Nanobody variants against a Dabb family protein

Target, a Dabb family protein from an Oscillospiraceae bacterium: MYAILYVQFFCEVFIMIKHIVMWKFKEEAEGRTKLQNMELVRDRLYALVPIVPQIKKMEIGFDFGKTPMSYDMMLYTEFETKEDLNIYAVDSEHAKVKKIVAATTEARVVLDYEA

Starting nanobody (VHH): EVQLVESGGGLVQAGGSLRLSCAASGFTGTFDASGWYRQAPGKQRVVVASIGQGVPTYYSNSVKGRFTISRDNAKNTVYLQMNSLKPEDTAVYYCAKKVSGRRRTGLPGYSYWGQGTQVTVSS

Computed backbone of the complex, before any changes:
Amino acid sequence: MYAILYVQFFCEVFIMIKHIVMWKFKEEAEGRTKLQNMELVRDRLYALVPIVPQIKKMEIGFDFGKTPMSYDMMLYTEFETKEDLNIYAVDSEHAKVKKIVAATTEARVVLDYEA
Amino acid sequence: EVQLVESGGGLVQAGGSLRLSCAASGFTGTFDASGWYRQAPGKQRVVVASIGQGVPTYYSNSVKGRFTISRDNAKNTVYLQMNSLKPEDTAVYYCAKKVSGRRRTGLPGYSYWGQGTQVTVSS
């Protein structure tokens, strides 16, 4: 009884919104190689962090396995609320990056969840 | 009112160095992330470098190996050390800084921009 009440009084639970995207890149696009385009998109995504206040965390990874089931690049982002994710999704600077992504990638998968 | 003030710009010969600073006034917290951006005449503003908690430090390909971003959290200041300057580095340099929202306190997140500092590299 007392231990349960004490934990509830001092325990805060933060549920974060996790937004995960993976892409397969074209072998060549926009006059650049696959790797050059992956680096460009990564750099442009990371550049959003100082200018999109809703982004709580961003991590980008390049695949090293290179199997037929592998994607090329993964974006992991965290937001405090679904509303913040939506603000990020429609942000005007993010929209500029999405145009580059659309021109350089051939597949995209997304997963959004709470944790 | 939060204001970001860039300093350290100016005229320099090619091959020279400059160190930009961006200090915040009117703010007593800490910024989660900062970045340097530049805009050449007639061009869009583009990223130069960024630094922050929870993200790797990033440099555009055009400045890698020549520029270094750093920060002093105690002074709420971000720096850009620019070495081996080239005429194509000529631009107005802007800093941006972010404070993330905090659900526990109800504070929204904000990003702030400075007014810019001119960097001119002569050949």

The site centres on target Tyr46 to Met58, where a helix runs through a hydrophobic loop into a strand. The binder meets this stretch with its framework, CDR2 and CDR3, and CDR3 also reaches target Phe14 and Glu80. None of these nanobodies has been made or assayed, so structures and outcomes alike are computed predictions.

Numbering is sequential along each chain and follows no antibody scheme. All mutations are in the binder, and each variant is compared with the template, the best design up to that point.

The first variant combines Q53D, V55F and G101R, and comes out far ahead in the prediction. Binder Val55 touches target Val49 and Met58, while the larger Phe55 also covers Ile55, Lys56 and Lys57. Binder Arg101 keeps glycine's backbone hydrogen bond to target Lys56, adds one to Pro53, and forms salt bridges with Glu80 and Asp84. Binder Asp53 only grazes target Lys56. The credit cannot be divided here, and all three mutations enter the template.

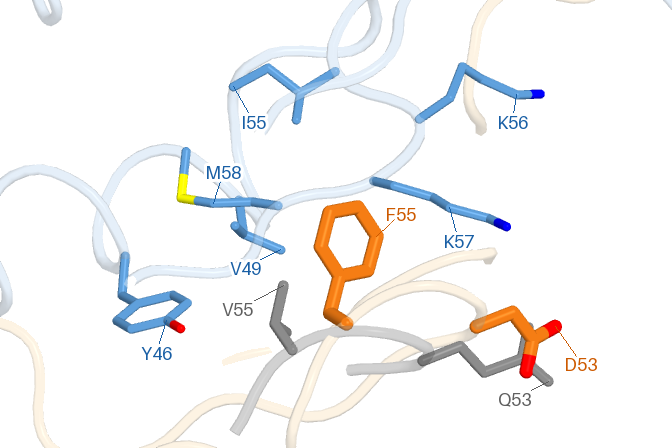
V55F and Q53D beside target Val49 and Ile55 to Met58, with old side chains gray, new ones orange and target residues blue. In every panel, a dashed line is a polar contact in that particular model; a bond that most other predictions lack is treated as absent in the text.

R103M comes out behind in the prediction. Binder Arg103 hydrogen-bonds to the target backbone at Ile15 and Glu80, whereas methionine simply rests against target Thr81. Binder Arg101 also loses its salt bridge to target Glu80. This spot seems to suit a side chain that can donate hydrogen bonds.

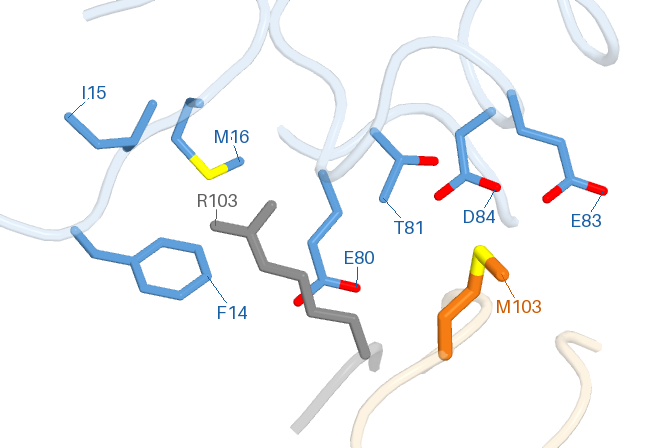
R103M near target Ile15, Glu80 and Thr81.

With Y58M, in CDR2, the variant falls behind the template. Methionine lies against the same target helix residues as tyrosine, Arg42, Asp43 and Tyr46, but has no hydroxyl to hydrogen-bond with Asp43. Losing that bond, and perhaps the flat ring, is the likely cost.

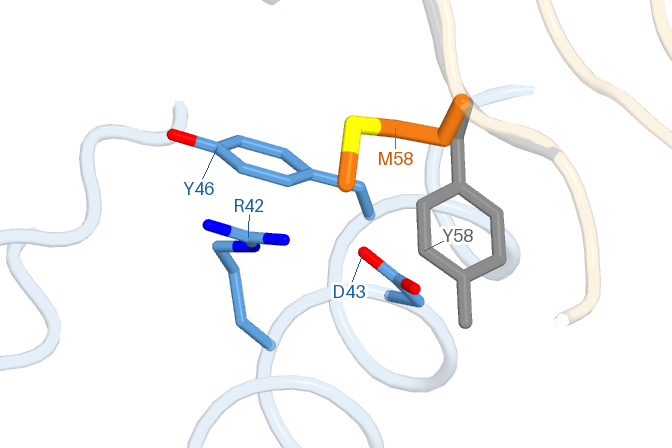
Y58M against target Arg42, Asp43 and Tyr46, with the old binder laid onto the new pose.

Together, S100L, R101H and R104Y come out far behind. In the template, these CDR3 positions respectively touch target Lys56, pair with Glu80 and Asp84, and lean on Phe14. The variant cannot be placed reliably on the target, so its contacts are unknown and no one mutation can be blamed.

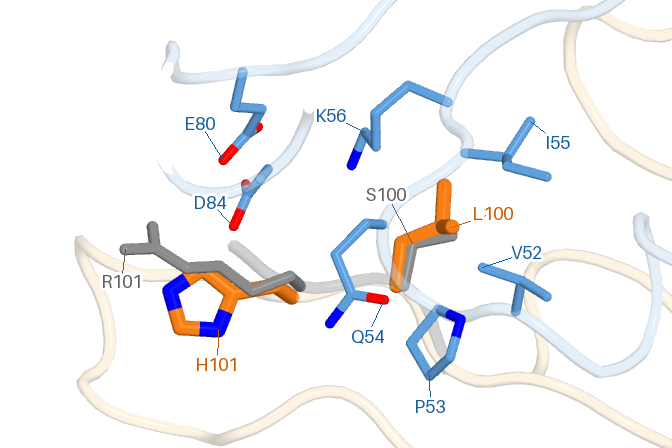
R101H and S100L near target Pro53, Lys56, Glu80 and Asp84, with the variant laid onto the template's pose.

A variant carrying R101I, R103Y and S111I also lands far behind, with no dependable binding geometry. It removes both arginines that engage target Glu80, along with the serine hydroxyl that bonds to the backbone of target Ile51. Giving up so many polar groups at once may be too much.

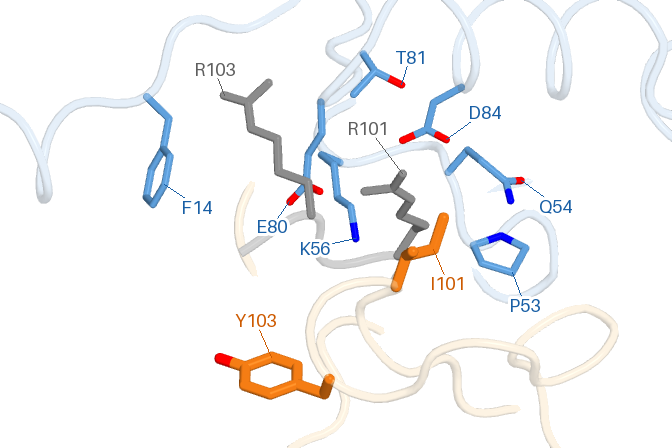
R101I and R103Y near target Phe14, Glu80 and Asp84.

The prediction puts the combination of G54L, S100W and R101E far behind and yields no trustworthy complex. Glutamate at binder position 101 would face the negative charges of target Glu80 and Asp84, while leucine and tryptophan replace small residues beside target Lys56. Repulsion and crowding are both plausible.

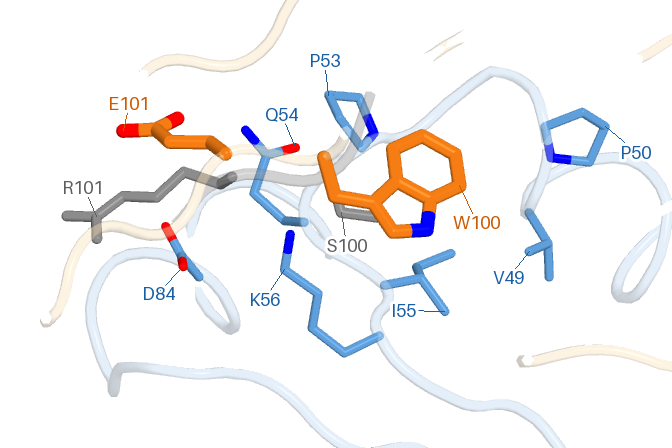
R101E and S100W near target Pro53, Lys56 and Asp84.

F55Q alone comes out far behind. The binder's phenylalanine spans target Val49 and Ile55 to Met58, but glutamine keeps only Val49, and binder Arg101 loses its backbone bond to target Pro53. This patch appears to favor a broad hydrophobic ring over a flexible polar amide.

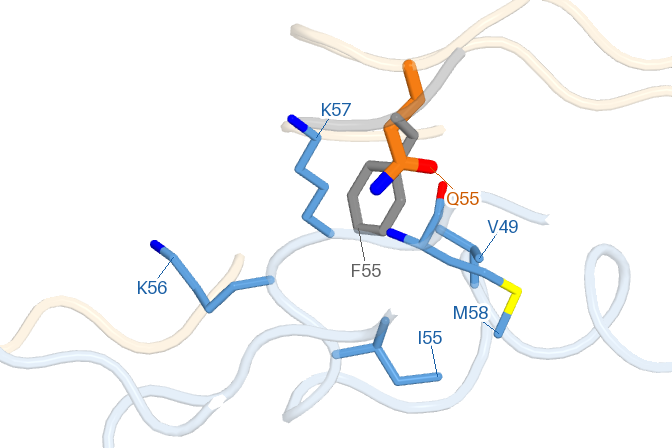
F55Q beside target Val49 and Ile55 to Met58.

Combining G54Y, F55M and K98I leaves the variant far behind, its placement uncertain. In the template, binder Lys98 hydrogen-bonds to the target backbone at Val49, Val52 and Ile55, which an isoleucine side chain cannot do. That may matter greatly, but the ring at binder position 55 goes too and position 54 gains bulk.

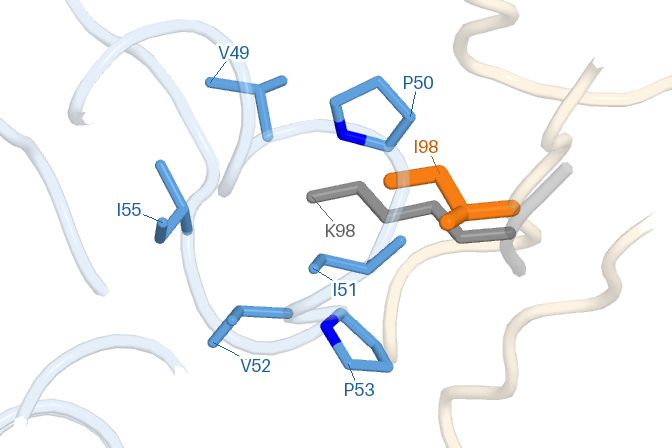
K98I beside target Val49 to Pro53 and Ile55.

R104I comes out ahead in the prediction and joins the template. Both side chains lie against target Phe14, so the contacts alone do not explain the gain. One reading is that a compact hydrophobic residue suits an aromatic neighbor better than an arginine that has no salt bridge in this template.

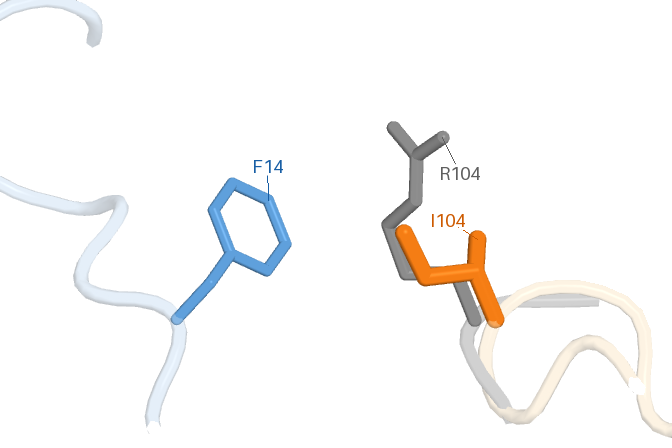
R104I beside target Phe14.

S50D drops the variant far behind, and no reliable complex emerges. Binder Ser50 sits against target Pro50. An aspartate there would probably bury a charge against a nonpolar ring that offers nothing in place of the surrounding water.

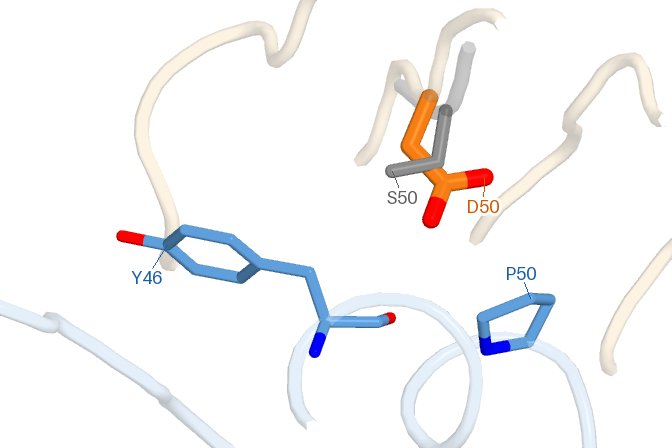
S50D near target Tyr46 and Pro50.

The CDR1 mutation A33V finishes far behind. Alanine only brushes target Val49 and Pro50, and valine makes fuller contact with both. However, binder Ser50 loses target Pro50, and binder Tyr58 loses target Arg42. The branched side chain may gain its own contacts by disturbing the fit around it.

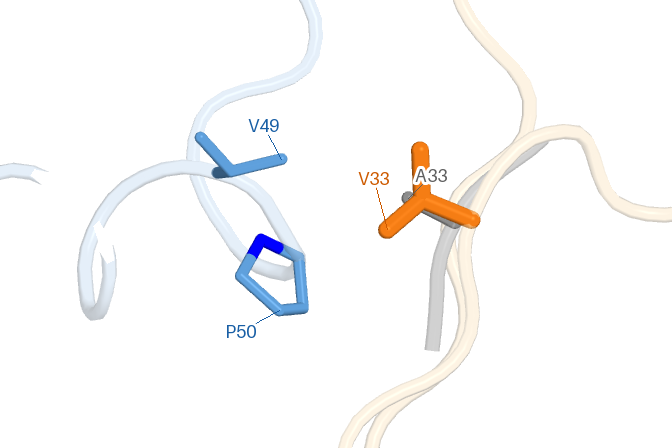
A33V beside target Val49 and Pro50.

With G35R, the variant comes out far behind and has no settled position on the target. Binder Gly35 lies just within reach of target Pro50, and there is probably no room for a long, charged side chain.

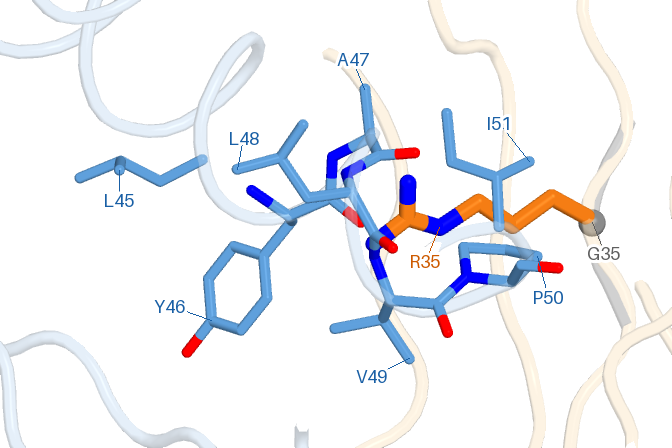
G35R near target Leu45 to Ile51, with the variant laid onto the template's pose.

S50F, R101H and Y110E together come out behind. Binder Phe50 extends serine's contact with target Pro50 to Tyr46 and Val49. Binder His101 only skims target Lys56 and Glu80, without arginine's salt bridges or backbone bonds, and position 110 stays at the fringe of target Pro53. A ring can evidently be modelled at binder position 50, but its own effect cannot be separated from the rest.

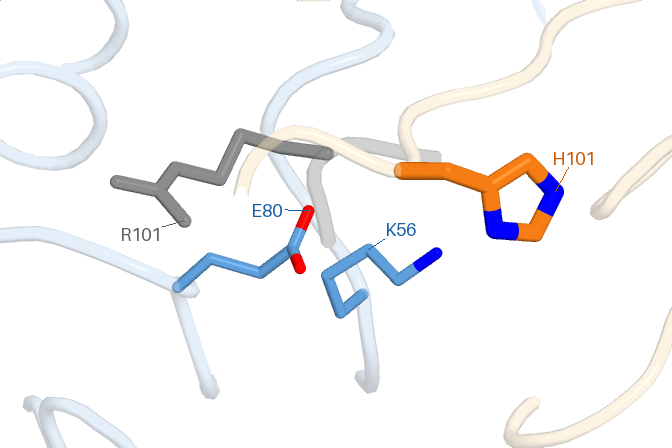
R101H near target Lys56 and Glu80, with the old binder laid onto the new pose.

R101L comes out about level with the template, which keeps its arginine. Leucine makes no lasting contact, so the salt bridges to target Glu80 and Asp84 vanish. Other changes may compensate: binder Asp32 pairs with target Lys56, and binder Arg102 leaves that lysine's like charge to lie against target Glu80 and Thr81. In this background, Arg101 is replaceable.

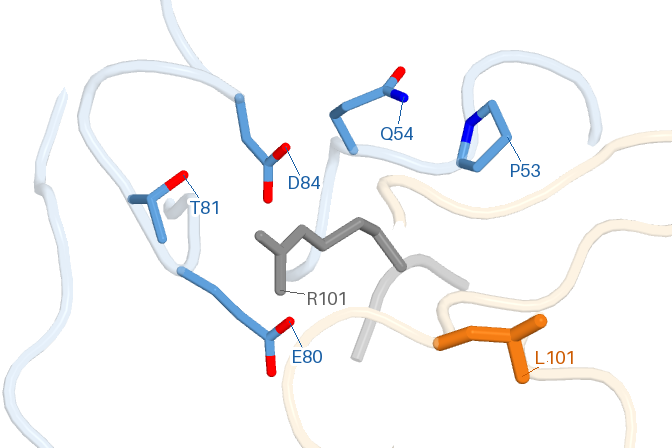
R101L near target Pro53, Glu80 and Asp84.

G109Y puts the variant behind. Glycine hardly reaches target Pro53, while tyrosine contacts Pro53, Gln54 and Asp84 and hydrogen-bonds to the last. Meanwhile, binder Arg101 and Arg103 lose backbone bonds to target Pro53 and Glu80 respectively. The ring seems to compete for surface that CDR3 already uses.

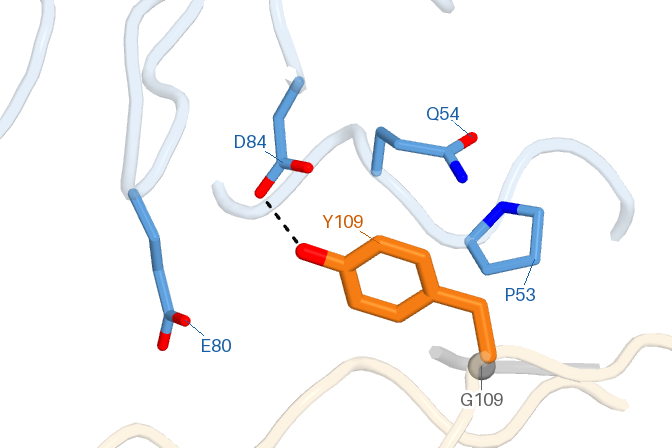
G109Y beside target Pro53, Gln54 and Asp84.

A33I ends up far behind in the prediction, without a credible bound arrangement. Like valine, isoleucine adds branched bulk where alanine just meets target Val49 and Pro50. The two results suggest that space here is tight.

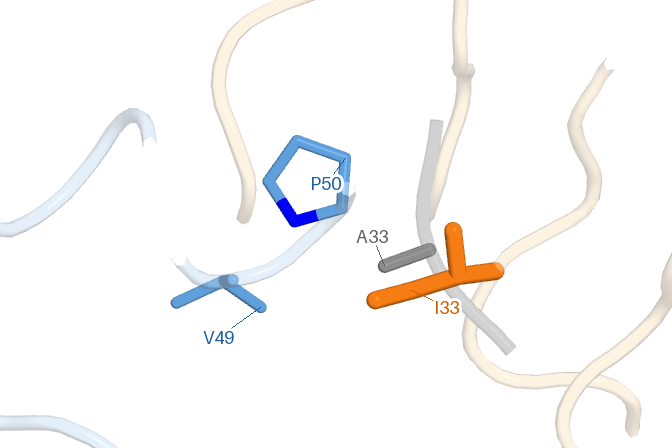
A33I beside target Val49 and Pro50.

The variant with S34W, G35L and S111D comes out far behind, and its contacts cannot be read with confidence. Two small binder residues near target Pro50 become bulky, and the serine bonded to the backbone of target Ile51 becomes an acid. Any of the three could be responsible.

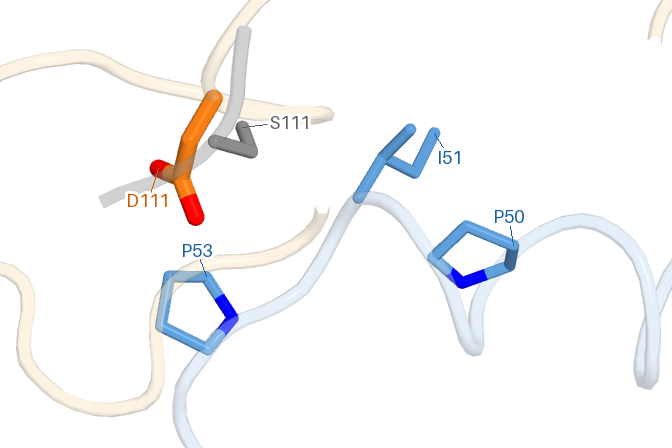
S111D near target Pro50, Ile51 and Pro53, with the variant laid onto the template's pose.

R102S moves the variant ahead and is carried into the template. Binder Arg102 holds a positive charge close to target Lys56, whereas serine is neutral and only grazes target Glu80. Binder Arg103 also gains contact with target Val13 and a hydrogen bond to its backbone. Relief of repulsion and a better seated loop probably both contribute.

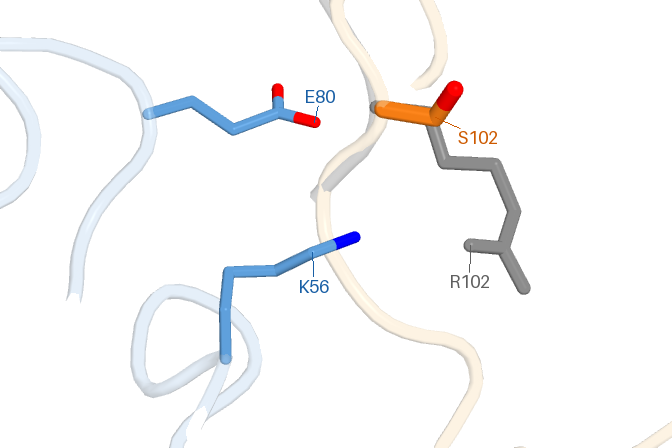
R102S near target Lys56 and Glu80.

R101M comes out far behind. Methionine keeps the backbone bonds to target Pro53 and Lys56 and still touches Asp84, but forms no salt bridge to Glu80 or Asp84. Lost charge cannot be the whole story, given the level result for R101L. That variant still has binder Arg102 to move toward target Glu80, so Arg101 may matter more once its neighbor is serine.

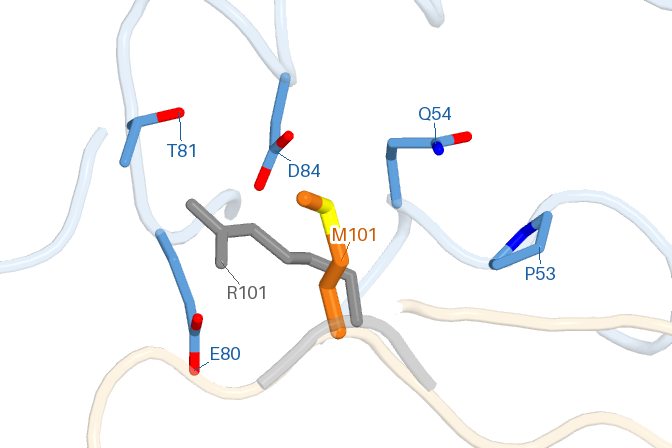
R101M near target Pro53, Glu80 and Asp84.

The best design overall carries Q53D, V55F, G101R, R102S and R104I. It comes out far ahead of the starting nanobody in the prediction, with a confidently modelled interface.

Final nanobody: EVQLVESGGGLVQAGGSLRLSCAASGFTGTFDASGWYRQAPGKQRVVVASIGDGFPTYYSNSVKGRFTISRDNAKNTVYLQMNSLKPEDTAVYYCAKKVSRSRITGLPGYSYWGQGTQVTVSS

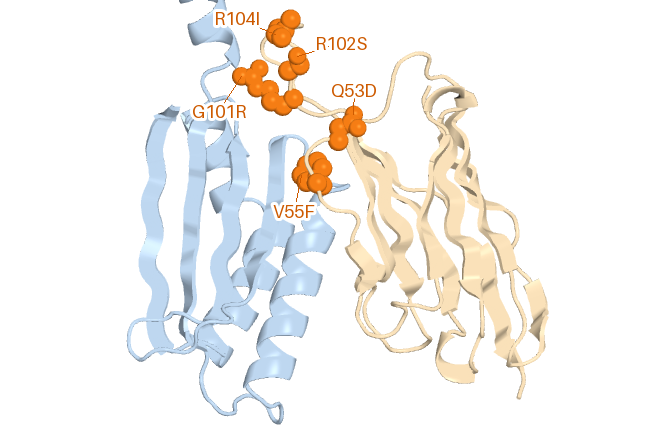
The whole final complex, with the target pale blue, the binder pale orange and the side chains that differ from the start as orange spheres.

Against this target, the predictions favor two aromatic residues in the binder's CDR2: Phe55 across target Val49 and Ile55 to Met58, and Tyr58 on the helix, bonded to target Asp43. In CDR3 they favor Arg103 for hydrogen bonds to the target backbone, and Arg101 facing target Glu80 and Asp84, at least when binder position 102 is serine. That small neutral residue is preferred to arginine at 102, as is hydrophobic isoleucine at 104, near target Val13 and Phe14.

Binder Lys98 and Ser111 hydrogen-bond to the backbone in and around the target's hydrophobic loop, while the binder's framework Tyr37, Val47 and Trp113 cover target Ala47, Pro50 and Ile51. None of these is mutated alone, so the case for keeping them rests mainly on the modelled contacts.

The predictions disfavor branched bulk at binder position 33, arginine at 35 and aspartate at 50, all close to target Pro50, as well as tyrosine at 109. A larger side chain that adds contacts can still come out behind, so each gain is best weighed against what the rest of the interface gives up.